# Side chains at the interface of a nanobody and a DUF7352 protein

The target, a DUF7352 domain-containing protein from Listeriaceae: MNWKIYKYELEIKDSQTIDVPAESVVLSIKNQHEKPVLYVLSDLDCERKGYIRIECRGTGHPCTGTEPFEIVETVLLDDGNLVFHFFTHRMPIPYRQSIS

The starting nanobody: QVQLVETGGGSVQAGDSLTLSCAASERTDSFYVMGWYRQVPGKEREPVAALIIRLNRTNYADSVEGRFTISRDNAKNTMYLRMSSLKPEDTAVYYCAAISVTEEMILLRYWGQGTQVTVSS

Co-folded model of the target and the binder:
Amino acid sequence: MNWKIYKYELEIKDSQTIDVPAESVVLSIKNQHEKPVLYVLSDLDCERKGYIRIECRGTGHPCTGTEPFEIVETVLLDDGNLVFHFFTHRMPIPYRQSIS
Amino acid sequence: QVQLVETGGGSVQAGDSLTLSCAASERTDSFYVMGWYRQVPGKEREPVAALIIRLNRTNYADSVEGRFTISRDNAKNTMYLRMSSLKPEDTAVYYCAAISVTEEMILLRYWGQGTQVTVSS
Repeated sequence: MNWKIYKYELEIKDSQTIDVPAESVVLSIKNQHEKPVLYVLSDLDCERKGYIRIECRGTGHPCTGTEPFEIVETVLLDDGNLVFHFFTHRMPIPYRQSIS
Repeated sequence: QVQLVETGGGSVQAGDSLTLSCAASERTDSFYVMGWYRQVPGKEREPVAALIIRLNRTNYADSVEGRFTISRDNAKNTMYLRMSSLKPEDTAVYYCAAISVTEEMILLRYWGQGTQVTVSS
């Protein structure tokens, strides 16, 4: 039980995943130096892995494929000229382990 | 400023049960994680149990799993550690701890002052 905040730069694209420890909590997505950054609180002692699904849509575009995500974060880039909406869940989806 | 206050410590015999309480000055659902740690003089503080509030999940150290139960009462802003089948090796100062995160993504860690648990043979 050794908790730390990690940062992950995100790409501007419709869909992506980020590999994280299975014991993780999504905190936020924010603008850092003109890049969208995902912040995750993770337990460093967790050896099991999972992934976070992230969808991105521009303002005025259909939000199909973004339901039923729990979290919506809006990131303003280029002095507010570019607006992107990121959709994600609070917890990662665990990777399946081999049945022992 | 968040304050955590432990109560319920004391001296008991091996095999007895004891429940610790941690009263928080803020709502417990405002934290991401709450937990219990313990320390024997001359040794490092070690984790005992954690409640990952945002995931509604509990974790235990191997040495206490099956004997200790962490829980909380949101209405009372209080976290508990129910300790059963106590052993002399469980003798330590027990600390409650909490983790919050600011809007600036800064991790804040809070500690109580500790409560002594002594288990005699």

The site combines target strand residues, including Trp3, Ile5, Val25, Leu27, Lys30, Tyr39 and Leu41, with loop residues such as Met1, Glu23, Arg48, Arg90 and Met91. All three of the nanobody's binding loops, CDR1, CDR2 and CDR3, reach it. Numbering is sequential along each chain and follows no antibody scheme.

The structures and binding effects described here, however plausible, are computed predictions and have not been measured. Each trial makes substitutions in the current lead, initially the starting nanobody, and is compared with it.

## The binding loops against the target's strands

In trial 1, what Tyr32→Met + Arg57→Ser does, basically, is reduce predicted binding. In the current lead, Tyr32 of CDR1 lies against target Val25, Leu27 and Leu41, while Arg57 of CDR2 forms a salt bridge with target Glu23, close to the like charge of target Arg48. The variant gives up both a ring and a charge, but it cannot be placed reliably on the target, so the responsible change is unknown. It is set aside.

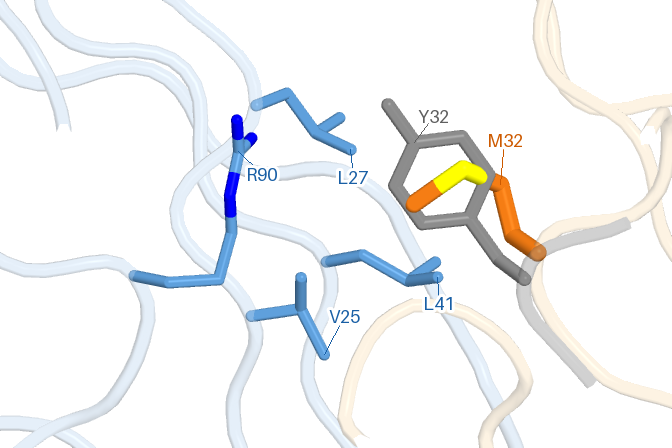
Tyr32→Met, with the old side chain in gray, the new one in orange, and target Val25, Leu27, Leu41 and Arg90 in blue. In every panel, a dashed line is a polar contact in that particular model; the text counts only contacts that most of the models share.

In trial 2, the Glu103→Pro + Leu108→Tyr pair largely spares predicted affinity for the target. Both positions are in CDR3. Residue 103 only grazes target Lys30 as either glutamate or proline, and residue 108 finds no lasting partner before or after, which may explain the tolerance. The nanobody shifts, bringing its framework Tyr37 against target Met1, but the current lead stays.

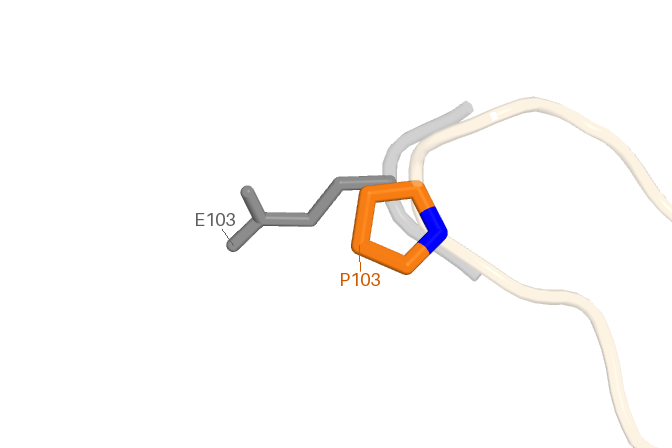
Glu103→Pro, with no target residue near enough to be drawn.

Scoring Tyr32→Phe + Ala50→Leu in trial 3 suggests far poorer predicted binding, and the pair is dropped. Phenylalanine retains the ring that meets target Val25, Leu27 and Leu41 but lacks the hydroxyl. Leucine adds bulk in CDR2, where the small Ala50 touches target Met1. Crowding there is plausible, although no dependable model of the complex emerges to check it.

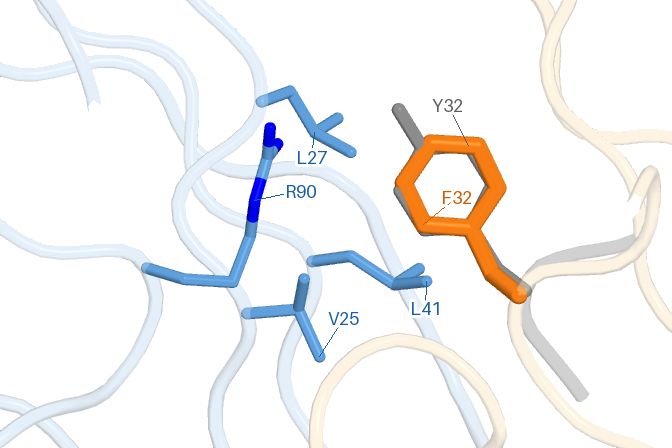
Tyr32→Phe beside target Val25, Leu27, Leu41 and Arg90.

As a variant of the current lead, Tyr32→Trp + Met105→Leu in trial 4 is predicted to be a weaker binder and is not kept. Tryptophan brings a larger ring to target Val25, Leu27 and Leu41. Leucine replaces a flexible CDR3 methionine that rests on target Leu27, Lys30 and Tyr39. The variant's placement is uncertain, and this trial alone cannot separate the two effects.

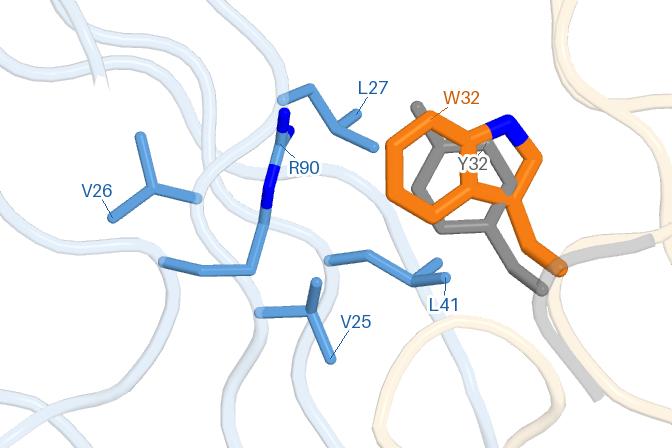
Tyr32→Trp beside target Val25, Val26, Leu27, Leu41 and Arg90.

In trial 5, what Arg57→Leu + Met105→Leu does is leave predicted binding about as it was, so the current lead stands. Binder Leu105 keeps methionine's partners. Binder Leu57 only brushes target Met91, losing both the attraction to Glu23 and the repulsion from Arg48, which may offset each other. The pose also moves, and binder Ile52 meets target Glu23. Since Leu105 is tolerated here, tryptophan becomes the likelier cause of the loss in trial 4.

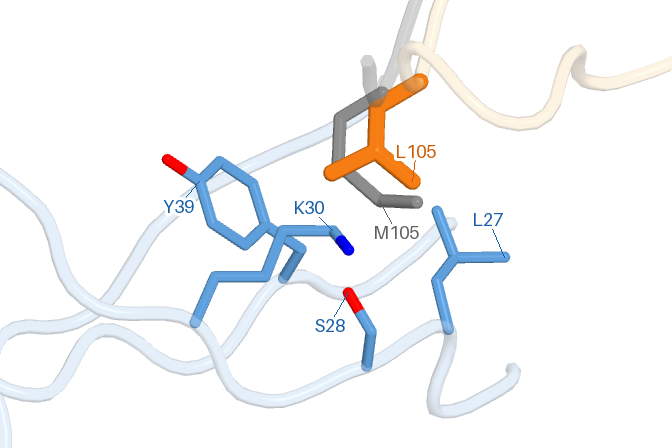
Met105→Leu beside target Leu27, Ser28, Lys30 and Tyr39.

## Around target Trp3 and Ile5

In trial 6, the Leu107→Thr substitution severely compromises predicted affinity and is discarded. Leu107 of CDR3 sits against target Ile5, and with threonine the nanobody has no well-defined position on the target. Because this substitution comes alone, the loss belongs to it. Threonine is shorter, polar and branched near the backbone, so it probably covers this hydrophobic spot poorly.

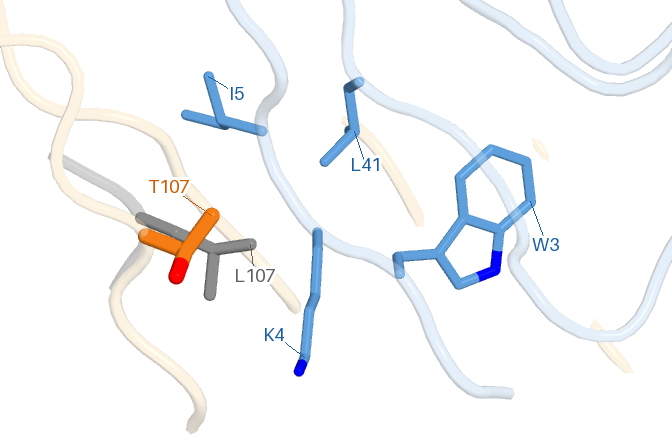
Leu107→Thr beside target Trp3, Lys4, Ile5 and Leu41.

Scoring Tyr32→Ile + Ile52→Tyr in trial 7 points to poorer predicted binding, and neither is retained. The pair removes a ring from beside target Val25, Leu27 and Leu41 and adds one in CDR2, where Ile52 contacts target Trp3. The overall composition is unchanged, which suggests that the location of bulk matters, but the new contacts cannot be modelled with confidence.

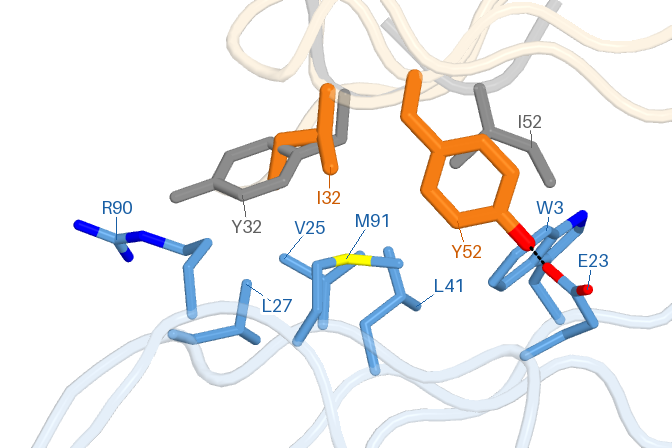
Tyr32→Ile + Ile52→Tyr among target Trp3, Glu23, Val25, Leu27, Leu41, Arg90 and Met91.

As a variant of the current lead, Val33→Met + Ala50→Trp in trial 8 is expected to be a far weaker binder and is rejected. Val33 of CDR1 touches target Trp3, and Ala50 of CDR2 touches target Met1. Both replacements are larger and may leave too little room for the start of the target chain. No reliable bound arrangement is available to confirm this.

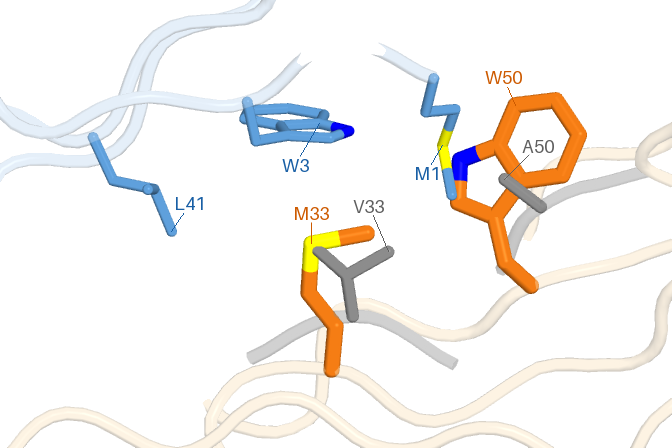
Val33→Met + Ala50→Trp beside target Met1, Trp3 and Leu41.

In trial 9, the basic effect of Val101→Asn + Leu107→Val is to reduce predicted binding sharply, so the current lead remains. In CDR3, Val101 lies against target Ile5 and Leu27, and Leu107 also meets Ile5. The variant has no trustworthy pose, but asparagine would bring a polar amide to this nonpolar patch and valine would shorten the reach of binder residue 107. Either could hurt, and the latter echoes trial 6.

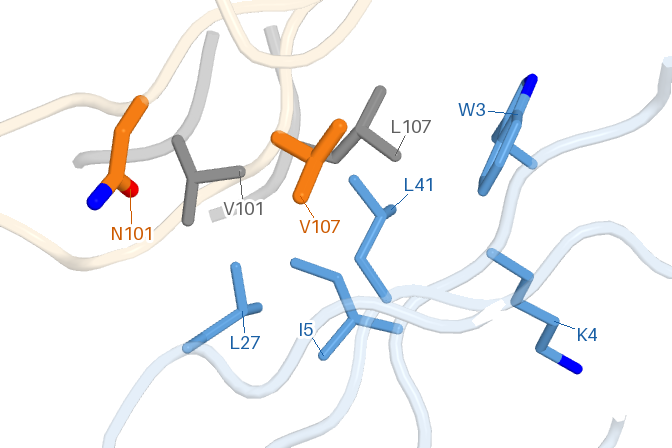
Val101→Asn + Leu107→Val laid onto the earlier design's pose, with target Trp3, Lys4, Ile5, Leu27 and Leu41.

## CDR2 and its neighbouring loops

In trial 10, the Leu55→Val + Ile106→Leu pair leaves predicted affinity roughly intact and is not carried forward. In CDR2, residue 55 trades target Val25 for Arg90 while keeping Met91. In CDR3, residue 106 skims target Ile5 in either form. The nanobody resettles with its Tyr37 and Ile99 against target Met1, yet these added contacts bring no clear advantage.

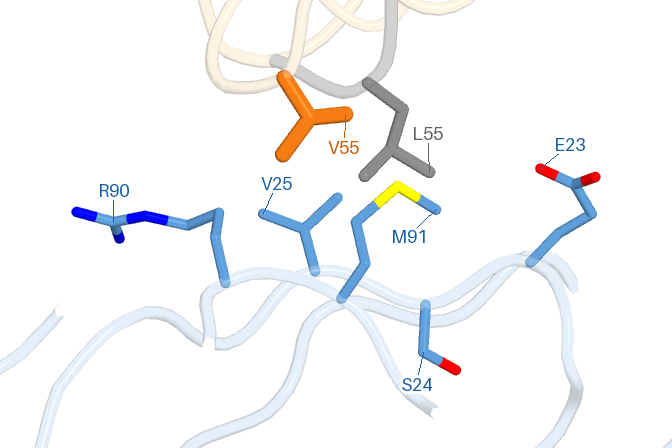
Leu55→Val beside target Glu23, Ser24, Val25, Arg90 and Met91.

Scoring Ile52→Thr + Arg109→Glu in trial 11 suggests better predicted binding, and this variant becomes the current lead. Where binder Ile52 presses on target Trp3, the smaller threonine only lightly touches Trp3, Glu23 and Val25. Residue 109 in CDR3 exchanges a faint contact with target Trp3 for one with Met1. The pose shifts, placing binder Val33 and Tyr37 against target Met1 and binder Leu107 against target Trp3. The gain may come from this reseating, and neither substitution can take the credit alone.

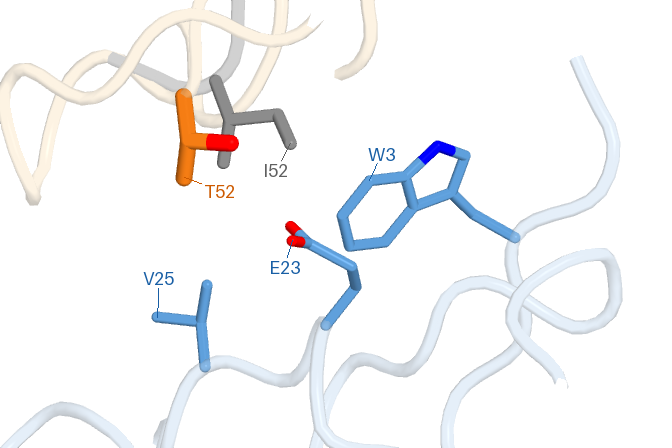
Ile52→Thr beside target Trp3, Glu23 and Val25.

As a variant of the current lead, Tyr32→Glu + Leu55→Pro in trial 12 is predicted to be a stronger binder, and both substitutions are carried forward. Binder Glu32 gives up target Val25 but still lies along Leu27 and Leu41, and its carboxylate forms a salt bridge with target Arg90. Binder Pro55 also releases Val25 while keeping target Arg90 and Met91, and its ring may stiffen CDR2.

Nearby, binder Thr52 settles onto target Val25, and binder Arg54 gains packing and a backbone hydrogen bond with target Arg90. Unlike the earlier replacements at position 32, glutamate offers a complementary charge as well as some nonpolar surface. That is a plausible advantage, although proline may contribute too.

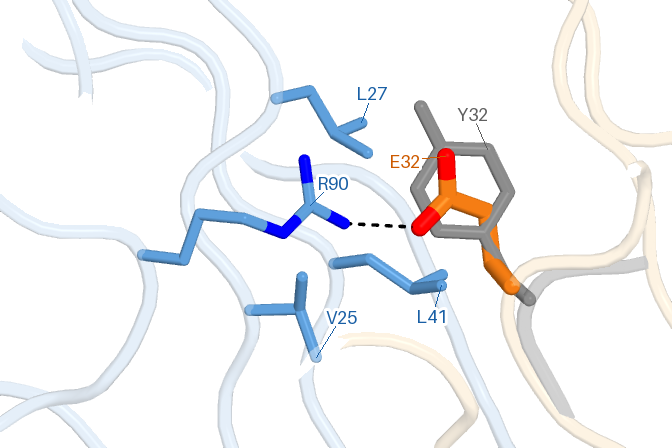
Tyr32→Glu beside target Val25, Leu27, Leu41 and Arg90.

In trial 13, what Met105→Lys + Leu107→Ile does is greatly reduce predicted binding, and the pair is dropped. Binder Lys105 keeps target Tyr39 and hydrogen-bonds to Ser28, but loses Leu27 and Lys30. Binder Ile107 reaches target Trp3, Lys4 and Leu41 as well as Ile5. Elsewhere, the salt bridge from binder Arg57 to target Glu23 disappears, and target Met1 loses its packing with binder Val33 and its hydrogen bond with binder Glu109. A charge beside target Leu27, or altered branching at binder position 107, may disturb the wider fit.

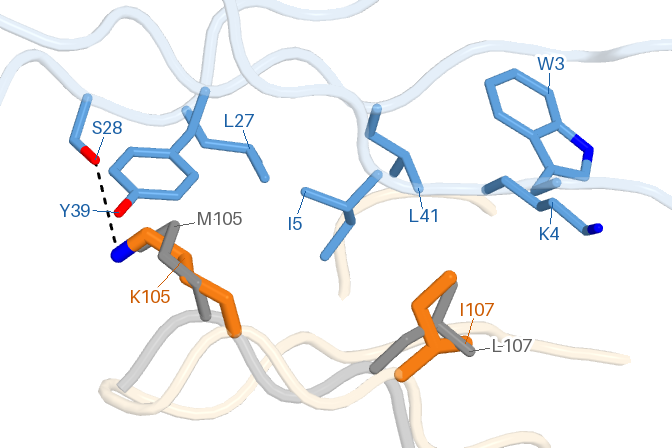
Met105→Lys + Leu107→Ile among target Trp3, Lys4, Ile5, Leu27, Ser28, Tyr39 and Leu41.

In trial 14, the Arg57→His substitution boosts predicted affinity and joins the current lead. Histidine keeps the contact with target Met91, replaces the salt bridge to target Glu23 with a hydrogen bond, and removes the like-charge approach to target Arg48. A shorter, mostly neutral side chain probably preserves a useful polar interaction while avoiding repulsion. The serine and leucine tried earlier also remove the charge, but neither is seen to engage Glu23.

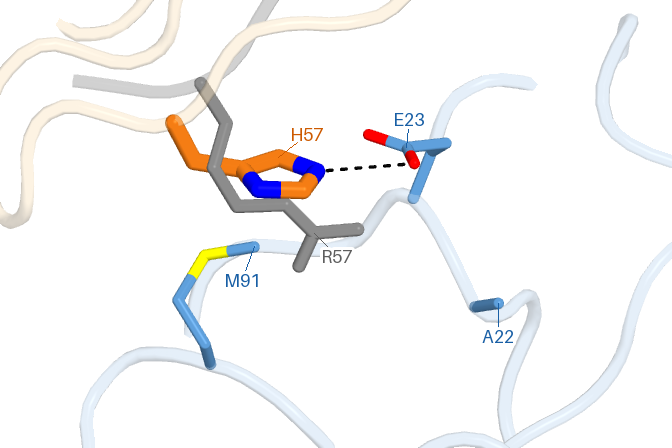
Arg57→His beside target Ala22, Glu23 and Met91.

Scoring Arg54→Asp + Ala98→Pro in trial 15 indicates much poorer predicted binding, so the current lead is unchanged. Arg54 of CDR2 sits near the like charge of target Arg90, but it also lies against that residue and makes a backbone hydrogen bond to it. Aspartate offers the opposite charge but may lose that fit. Ala98 of CDR3 hardly reaches target Met1, though proline there could distort the base of the loop. With no credible pose, both explanations remain open.

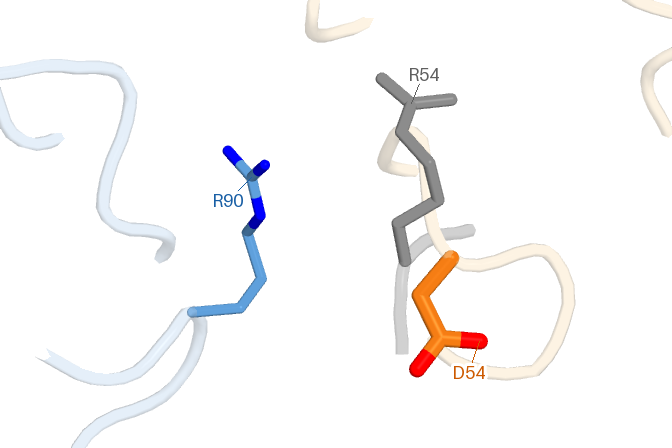
Arg54→Asp beside target Arg90.

## CDR1, CDR3 and the target's N-terminal segment

As a variant of the current lead, Val33→Phe + Ala97→Phe in trial 16 is predicted to be a far weaker binder and is set aside. Binder Val33 now contacts target Met1 and Trp3, and Ala97 at the start of CDR3 also contacts Met1. Two aromatic rings probably overfill this space, although their placement is unresolved. As in trial 8, a large loss accompanies enlargement of residue 33 together with an alanine near target Met1.

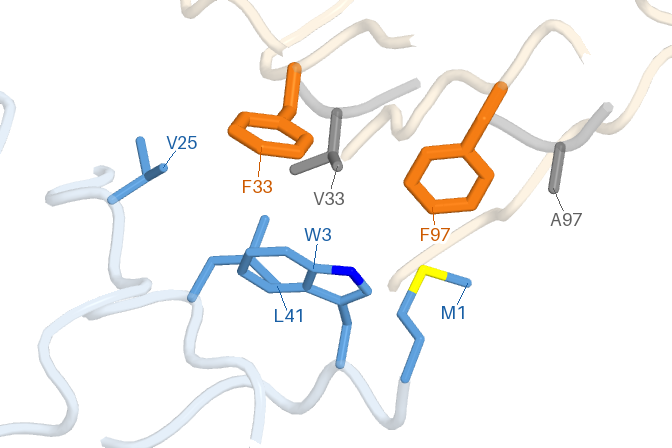
Val33→Phe + Ala97→Phe beside target Met1, Trp3, Val25 and Leu41.

In trial 17, what Gly35→Leu does, basically, is lower predicted binding, so glycine stays. This CDR1 glycine scarcely meets target Met1, whereas leucine rests against it. Binder Pro47 and Ala50 also gain contact with Met1, but binder Val33 loses it, and binder Tyr37 swaps its packing for a hydrogen bond to the Met1 backbone. The salt bridge from binder Glu32 to target Arg90 is lost as well. The added bulk appears to win local contact at the expense of the existing fit.

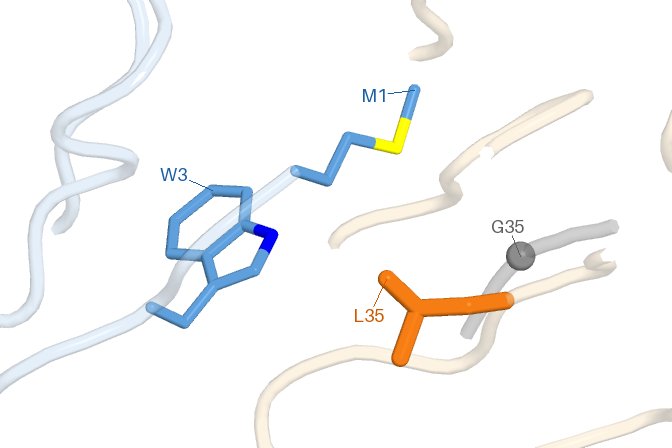
Gly35→Leu beside target Met1 and Trp3.

In trial 18, the Ile106→Thr substitution essentially spares predicted affinity and is not adopted. Either side chain makes only glancing contact with target Ile5. Threonine at the neighbouring binder position 107 causes a large loss in trial 6, so tolerance here seems to depend on how directly a side chain faces the target.

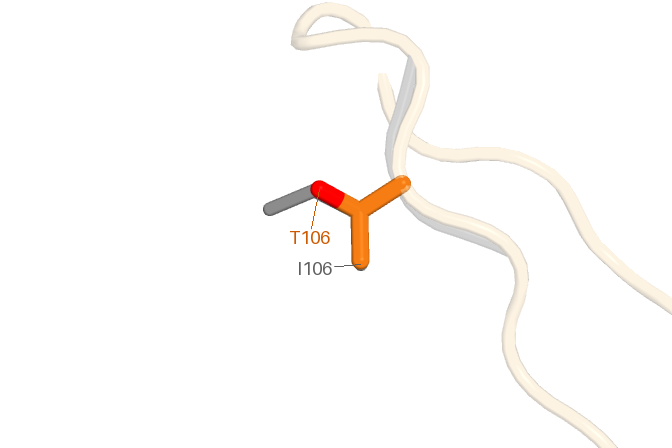
Ile106→Thr, with no target residue close enough to appear.

Scoring Glu32→Tyr + Glu109→Arg in trial 19 suggests far poorer predicted binding, and both glutamates stay. The restored binder Tyr32 still meets target Leu27 and Leu41 but cannot form the salt bridge with Arg90. Binder Arg54 loses its backbone hydrogen bond to Arg90, along with the close approach of their like charges. Binder Arg109 keeps the interactions with target Met1 and adds a hydrogen bond to the backbone of target Trp3, so its contacts do not explain the loss. This points toward position 32, but only the pair is tested.

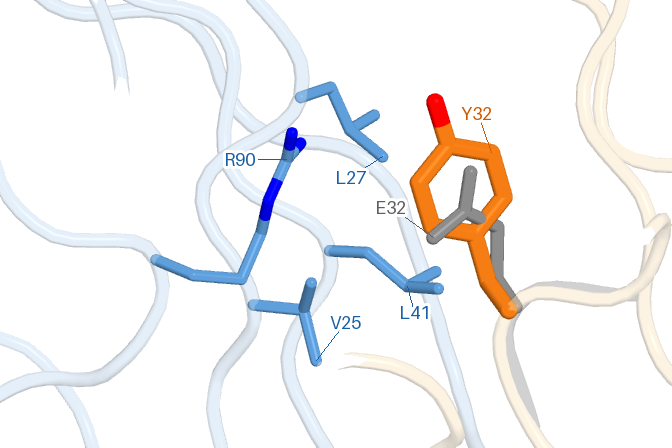
Glu32→Tyr beside target Val25, Leu27, Leu41 and Arg90.

## The whole interface

The best design overall carries Tyr32→Glu + Ile52→Thr + Leu55→Pro + Arg57→His + Arg109→Glu, from trials 11, 12 and 14. It is predicted to bind far better than the starting nanobody, with moderate confidence in the modelled interface.

Its sequence: QVQLVETGGGSVQAGDSLTLSCAASERTDSFEVMGWYRQVPGKEREPVAALTIRPNHTNYADSVEGRFTISRDNAKNTMYLRMSSLKPEDTAVYYCAAISVTEEMILLEYWGQGTQVTVSS

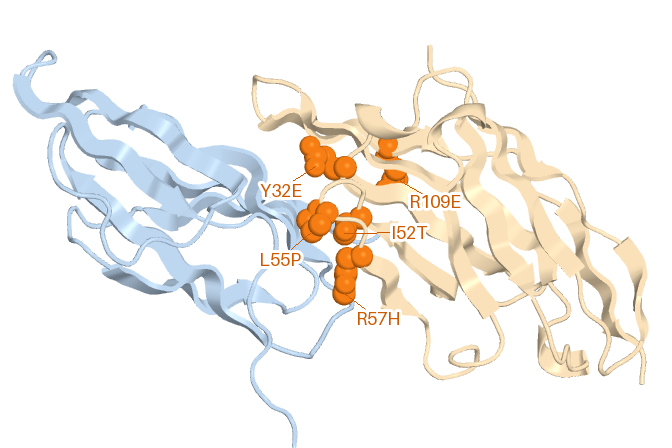
The final complex, with the target in pale blue, the nanobody in pale orange, and side chains that differ from the start as orange spheres.

Against this target, the predictions favor hydrophobic CDR3 side chains over the strands: binder Ile99 at target Met1 and Trp3, Val101 at Ile5 and Leu27, Met105 at Leu27, Lys30 and Tyr39, and Leu107 at Ile5. Every variant that replaces Leu107 fares much worse, though only threonine is tested alone. Binder position 105 appears to accept leucine, while 103, 106 and 108 tolerate the changes tried without benefit.

Toward the target's charged loop residues, the predictions favor polar partners. Binder His57 engages target Glu23 without arginine's repulsion from Arg48, and binder Glu32 pairs with target Arg90, which binder Arg54 and Pro55 also contact. Histidine's benefit is isolated, whereas Glu32, Pro55, Thr52 and Glu109 are supported only in combinations.

Around target Met1 and Trp3, the predictions favor keeping binder positions 33, 35, 50 and 97 small, with binder Tyr37, Glu109 and Trp111 helping to surround Met1. They argue against added bulk there and, less directly, against a polar or charged residue at binder position 101 or 105, or aspartate at 54 combined with proline at 98.